The target is a cysteine hydrolase family protein from Streptococcus.

Target sequence: MTRALLVVDIQQALIDLEPTNKDTYLAKVDKAIAHFRERGEEVIFVQHTEDDRELLALNSKGWQLYAGLDVRKDDKIIRKYFNSAFRKTNLESYLKEKAIDHLVVCGMQVEYCINATLTVGFEKEINLTVLSDAVTTYDRDNMTGQAIMGFYNQTIWPNFAKVIPTDRLN

Starting nanobody, numbered sequentially along the chain: QVQLQESGGGLVQPGGSLRLSCAASGSTIINNWVGWYRQAPGKQREPVAISINVDNQWYAEPVKGRFTISRDNAQNKVYLQMNSLKPEDTAVYYCWLKEGPFTPGSWGQGTQVTVSS

The two are predicted to dock like this:
Amino acid sequence: MTRALLVVDIQQALIDLEPTNKDTYLAKVDKAIAHFRERGEEVIFVQHTEDDRELLALNSKGWQLYAGLDVRKDDKIIRKYFNSAFRKTNLESYLKEKAIDHLVVCGMQVEYCINATLTVGFEKEINLTVLSDAVTTYDRDNMTGQAIMGFYNQTIWPNFAKVIPTDRLN
Amino acid sequence: QVQLQESGGGLVQPGGSLRLSCAASGSTIINNWVGWYRQAPGKQREPVAISINVDNQWYAEPVKGRFTISRDNAQNKVYLQMNSLKPEDTAVYYCWLKEGPFTPGSWGQGTQVTVSS
Repeated sequence: MTRALLVVDIQQALIDLEPTNKDTYLAKVDKAIAHFRERGEEVIFVQHTEDDRELLALNSKGWQLYAGLDVRKDDKIIRKYFNSAFRKTNLESYLKEKAIDHLVVCGMQVEYCINATLTVGFEKEINLTVLSDAVTTYDRDNMTGQAIMGFYNQTIWPNFAKVIPTDRLN
Repeated sequence: QVQLQESGGGLVQPGGSLRLSCAASGSTIINNWVGWYRQAPGKQREPVAISINVDNQWYAEPVKGRFTISRDNAQNKVYLQMNSLKPEDTAVYYCWLKEGPFTPGSWGQGTQVTVSS
């Protein structure tokens, strides 16, 4: 079994919009990346990419991976155009090429790109782990980001994945 | 179908103020991202201000401290208060609504703002 860390949509504009628990979230992501690097395990970054006039338009300042991430020149970067990191991307073929059958997932947003990616990965029979404290989203007018994270970590994602805090990574 | 109708543009002297309004129909602004983009002559359309909810707003660096976005969820309206206007703020201003990361943004038809002596 070979695993990789999948770091989803940690991009400058999305961080500038101040997601829930921003500083703690970013610290946990950094810890996860460092853990995978220390073990010689793959770290794969995913960038959500939108049309020219949108917030995450290709090559805009907001589209760039967050400047505080430990991104190295040899890391695989997947550009995606839909919520799932698998849809119309080369992620699945890359995982097969590298014989990766276990994804550890962090990033944002919980109820959009993270959930879609976990659901599709489950249907593709990939072993999934989600880092419960290295995911985030935003407050909505009628529900806090914390409540959204709690619902997915506690109720939805245990059906698809192993759900653990970052400090319990092996 | 989402429809966005801007109003409040016009000609103003440098240092002046304008307030833009956007009325949304066909969708609610509640729980959706709303904002304002602008397009100056010969330039690409760029984001100016974004409201995620009543408490969380983002501003492009050139307008920080001068522009304020607000929303009225009950009336389904978005506003942009523009103070201390400069000639470089001259542009067509577009109201923008994004119903989720899955859906391309919806745009208004734009309102012209001209800042000149």

All structures and outcomes here were predicted by computation, not measured.

We began with N31S+G100V. In the binder's CDR1, Asn31 hydrogen-bonded to the target's Asp141 and Asn142, while Gly100 in CDR3 grazed target Tyr112. Following these mutations, the complex showed essentially unchanged predicted binding, so the starting design remained the running best. Ser31 kept some bonds to both partners, suggesting that another small polar residue could serve, and Val100 made no lasting contact.

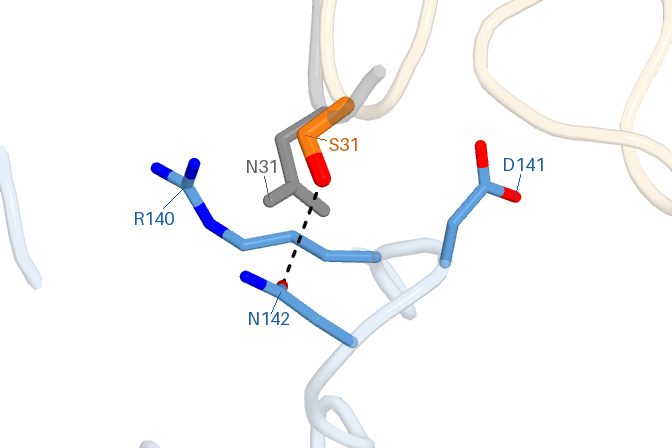
N31S beside target Arg140, Asp141 and Asn142, with the old side chain gray, the new one orange and target residues blue. In every panel, a dashed line is a polar contact in that particular model; a bond that most other predictions lack is treated as absent in the text.

N31L+I52K+G100Y changed the same positions along with CDR2's Ile52, which rested against target Leu17 and Tyr138. Introducing these mutations sharply decreased predicted affinity. No reliable binding mode emerged. Losing the Asn31 side-chain bonds or placing a charge on a hydrophobic patch could each have contributed.

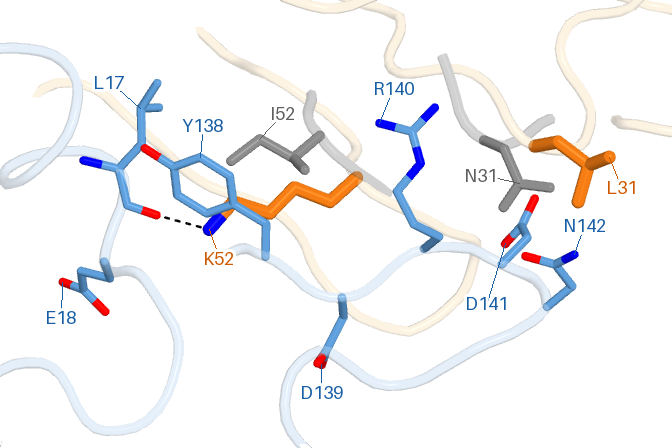
N31L+I52K with target Leu17, Glu18 and the Tyr138–Asn142 loop.

N31W+W58I replaced Asn31 again, plus CDR2's Trp58, which lay against target Asp16 and Leu17. This variant was predicted to fall far short of the running best, and could not be placed with confidence. Tryptophan may have crowded the polar loop, or isoleucine may have covered too little surface.

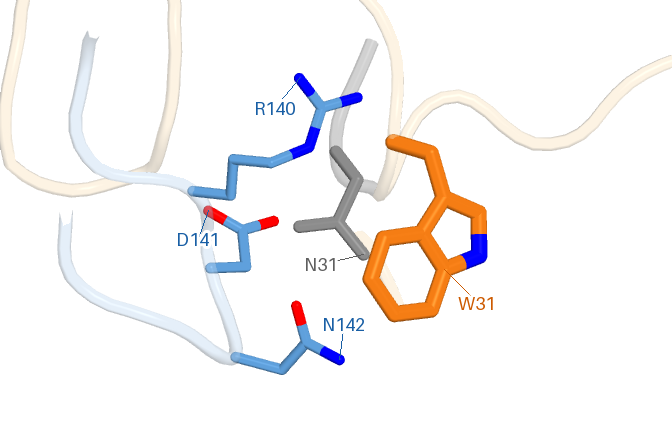
N31W beside target Arg140, Asp141 and Asn142.

I50Y+F102T changed CDR2's Ile50, which touched target Leu55, and CDR3's Phe102, which touched target Asn83. The complex then showed impaired binding in the model. Tyr50 reached both Leu17 and Leu55, and Thr102 met target His48, so a simple loss of contact did not explain the decline.

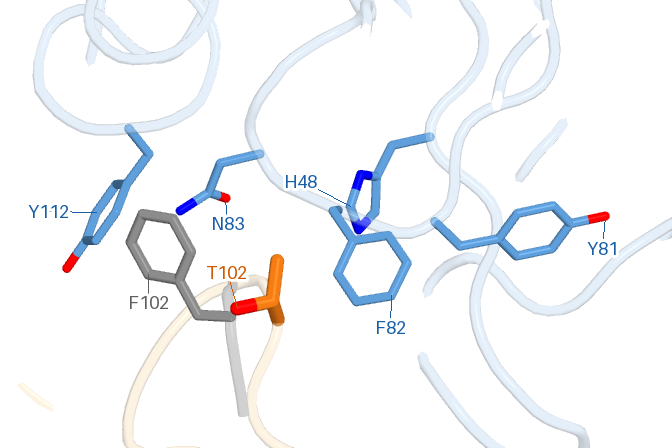
F102T among target His48, Tyr81, Phe82, Asn83 and Tyr112.

N31F+I52V returned to the binder's hydrogen-bonding Asn31 and to Ile52, on the target's Leu17–Tyr138 patch. These mutations greatly lowered the computed affinity. Val52 kept both partners. Phe31 leaned on target Asn142 and made a backbone bond to Arg140, but the original bonds were gone, making position 31 the likelier cause.

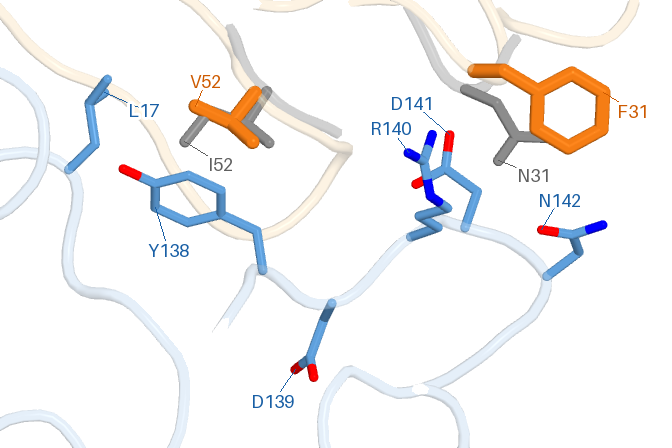
N31F+I52V with target Leu17 and the Tyr138–Asn142 loop.

In N53S+G105K, CDR2's Asn53 had bonded to the backbone of target Asp139, and CDR3's Gly105 had bonded through its own backbone to target Glu54. The variant was predicted to underperform the running best. Lys105 formed a salt bridge with Glu54, Ser53 nestled against Arg140 and Asp141, and binder Phe102 gained neighbors. But both original bonds disappeared, and binder Ile30 and Trp33 each lost a contact, apparently outweighing the gains.

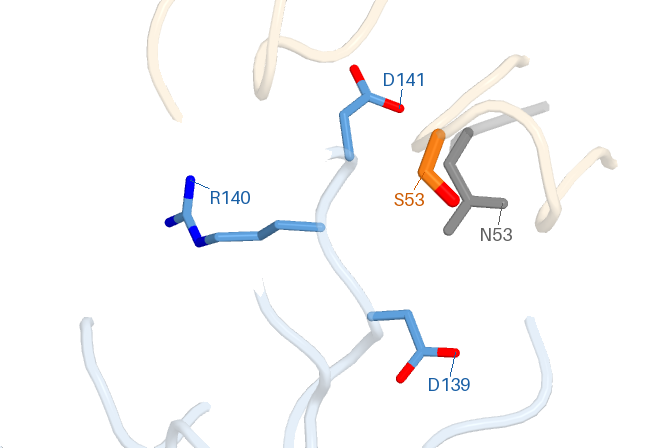
N53S beside target Asp139, Arg140 and Asp141.

P101W changed a CDR3 proline that sat against target Tyr112. Following this mutation, the complex showed improved predicted binding, and the variant became the running best. Trp101 kept Tyr112, reached target Leu14, His48, Glu50 and Leu56, and hydrogen-bonded to Gln109. Its large ring probably filled a pocket that proline had left mostly empty, while offering an NH to a polar partner.

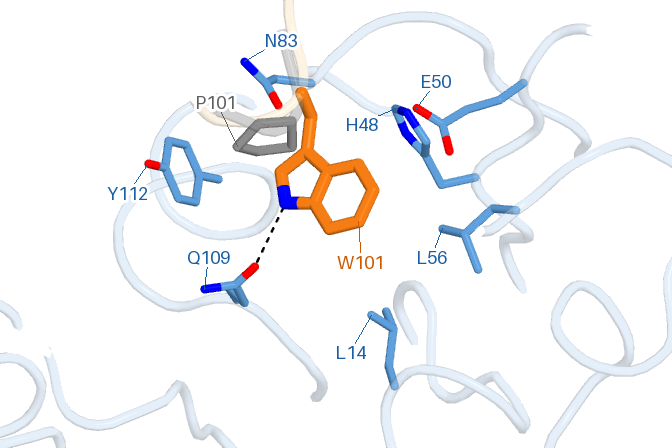
P101W among target Leu14, His48, Glu50, Leu56, Asn83, Gln109 and Tyr112.

I29L+G100R altered two peripheral binder residues, Ile29 brushing target Asp141 and Gly100 brushing Tyr112. Introducing the pair decreased predicted affinity. Leu29 stayed marginal and Arg100 found no stable partner. Although binder Trp101 and Phe102 gained contacts, Ile30 and Asn31 lost some with the target's Arg140–Asn142 stretch, hinting at an unfavorable shift of the binder.

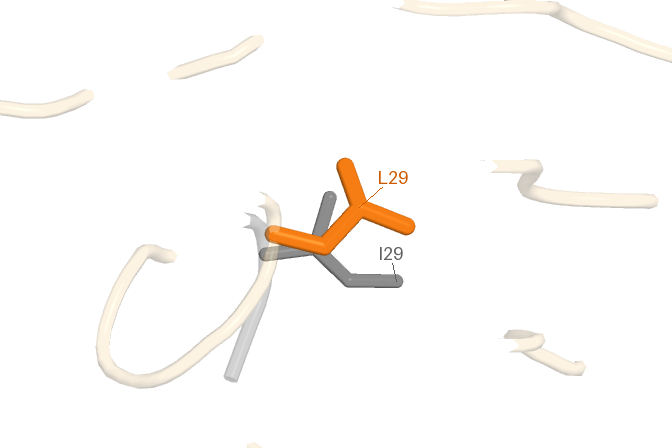
I29L, with no target residue near enough to be drawn.

I30T+N56L+F102R involved CDR1's Ile30, against target Asp141, and CDR2's Asn56 and CDR3's Phe102, which only skimmed target Asp139 and Asn83, respectively. This variant was predicted to outbind the running best, and replaced it. Thr30 stayed on Asp141, binder Leu56 grazed target Leu17 and Glu18, and Arg102 held no lasting contact. Binder Lys98 even lost its salt bridge to Glu54. The contacts left the gain unexplained, though extra positive charge might suit this acidic surface.

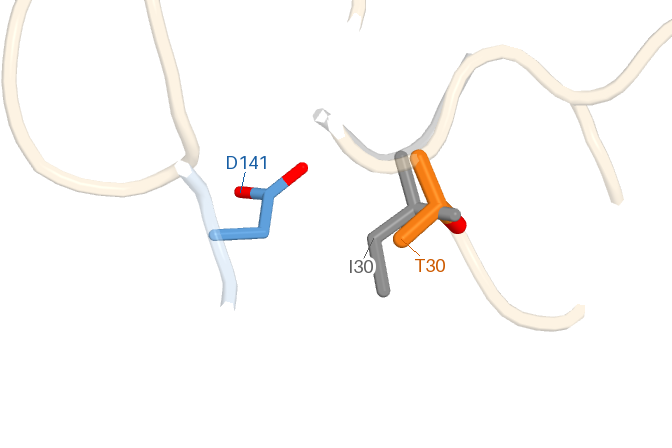
I30T beside target Asp141.

W96N+K98Y changed CDR3's Trp96, lightly touching target Glu54 and Leu55, and Lys98, salt-bridged to target Glu50. The modelled complex showed severely impaired binding. Asn96 had no steady partner, and Tyr98 hydrogen-bonded to Glu54. That neutral bond may have been a poor trade for the salt bridge, or Trp96 may have been supporting the loop.

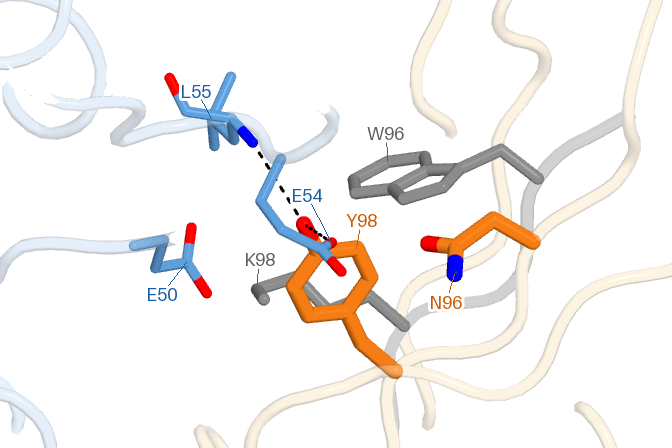
W96N+K98Y near target Glu50, Glu54 and Leu55.

P104T replaced a CDR3 proline that hardly touched target Glu54. Introducing it decreased the expected affinity, even though Thr104 gained a hydrogen bond to Glu54. Proline restricts the backbone, so its value probably lay in holding the loop's shape.

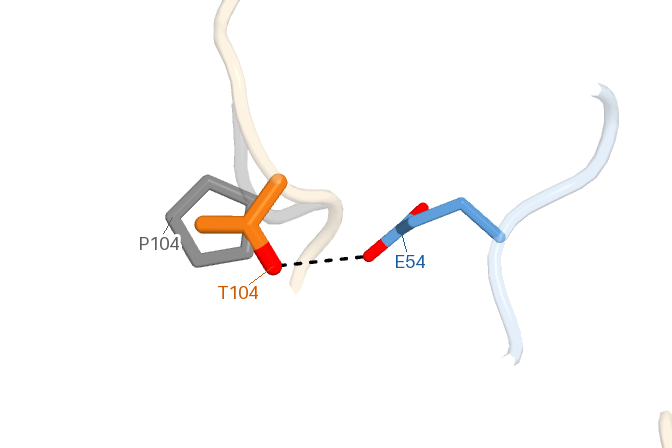
P104T beside target Glu54.

G100L+T103I+P104S changed the binder's Gly100 and Pro104, in faint contact with target Tyr112 and Glu54, and Thr103, which had no regular partner. The variant was predicted to trail the running best by a wide margin, and yielded no trustworthy structure of the complex. This fitted a structural role for Pro104, though the other mutations could also have distorted CDR3.

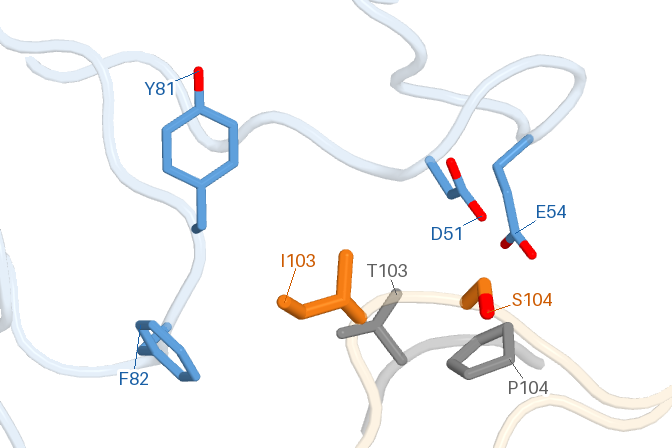
T103I+P104S near target Asp51, Glu54, Tyr81 and Phe82.

In T30R+W33D+N53P, binder Thr30 had touched target Asp141, CDR1's Trp33 had covered Leu14, Leu17, Leu55 and Tyr138, and Asn53 had bonded to Asp139 while touching Asp141. Following these mutations, predicted binding was much weaker, with no dependable placement on the target. Aspartate would be costly to bury among leucines, and proline cannot donate a hydrogen bond, but their effects could not be separated.

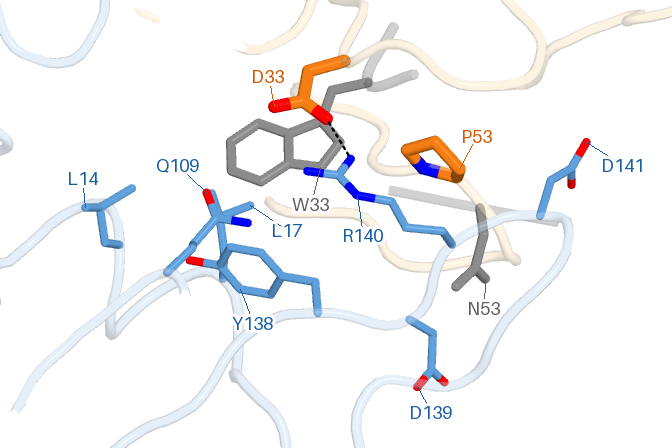
W33D+N53P with target Leu14, Leu17, Gln109 and Tyr138–Asp141.

W33F+G105S revisited binder Trp33 on that hydrophobic patch and Gly105, backbone-bonded to target Glu54. Introducing them increased predicted affinity, giving a new running best. Phe33 gave up Leu14 but held the rest, and Ser105 added a side-chain bond to Glu54 while keeping the backbone one. Binder Val54 and Leu56 settled against target Asp141 and Glu18, while Thr30 and Asn31 lost some contacts. Either a better-fitting ring or the added bond could have helped.

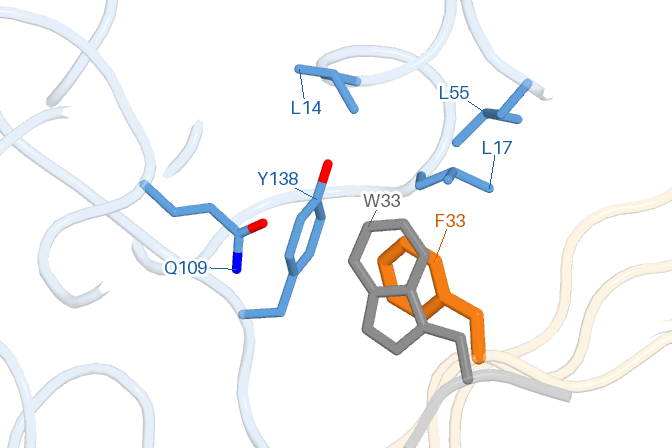
W33F among target Leu14, Leu17, Leu55, Gln109 and Tyr138.

T30S+F33W+W101P changed binder Thr30, now just skimming target Asp141 and Asn142, Phe33 on the hydrophobic patch, and Trp101 in its pocket. The variant was predicted to underperform the running best badly. Ser30 remained peripheral and Trp33 kept the same partners as phenylalanine, but Pro101 retained only Tyr112. Given the effect of P101W alone, the emptied pocket was probably the main cause.

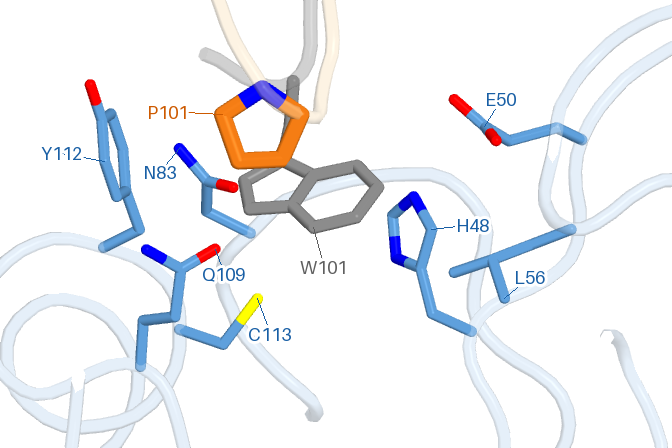
W101P among target His48, Glu50, Leu56, Asn83, Gln109, Tyr112 and Cys113.

The best design overall carried I30T+W33F+N56L+P101W+F102R+G105S. It had a confidently modelled interface and was predicted to bind far better than the starting nanobody.

Final sequence: QVQLQESGGGLVQPGGSLRLSCAASGSTITNNFVGWYRQAPGKQREPVAISINVDLQWYAEPVKGRFTISRDNAQNKVYLQMNSLKPEDTAVYYCWLKEGWRTPSSWGQGTQVTVSS

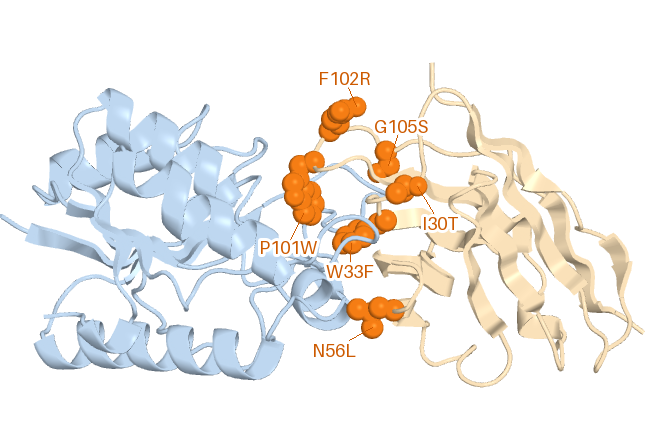
The final complex, with the target pale blue, the binder pale orange and side chains that differ from the start as orange spheres.

So what did this target want? Most clearly, the predictions favored tryptophan at binder position 101, in the pocket around target His48, Gln109 and Tyr112. They also favored hydrophobic cover for the target's Leu17, Leu55 and Tyr138, supplied by an aromatic ring at binder position 33 together with Ile50, Ile52 and Trp58.

Along the target's Asp139–Asn142 stretch, they favored small polar binder residues, namely asparagine or serine at 31 and asparagine at 53. The framework's Arg71 and Asn73, never varied, also held Asp141. Facing target Glu50 and Glu54, the preferred binder residues were Lys98 and Ser105, with Pro104 probably shaping the loop.

The predictions argued against replacing Pro104 and, less directly because those mutations came in groups, against bulky hydrophobic residues at 31 or charges at 33 and 52. An added hydrogen bond or salt bridge did not by itself ensure stronger predicted binding.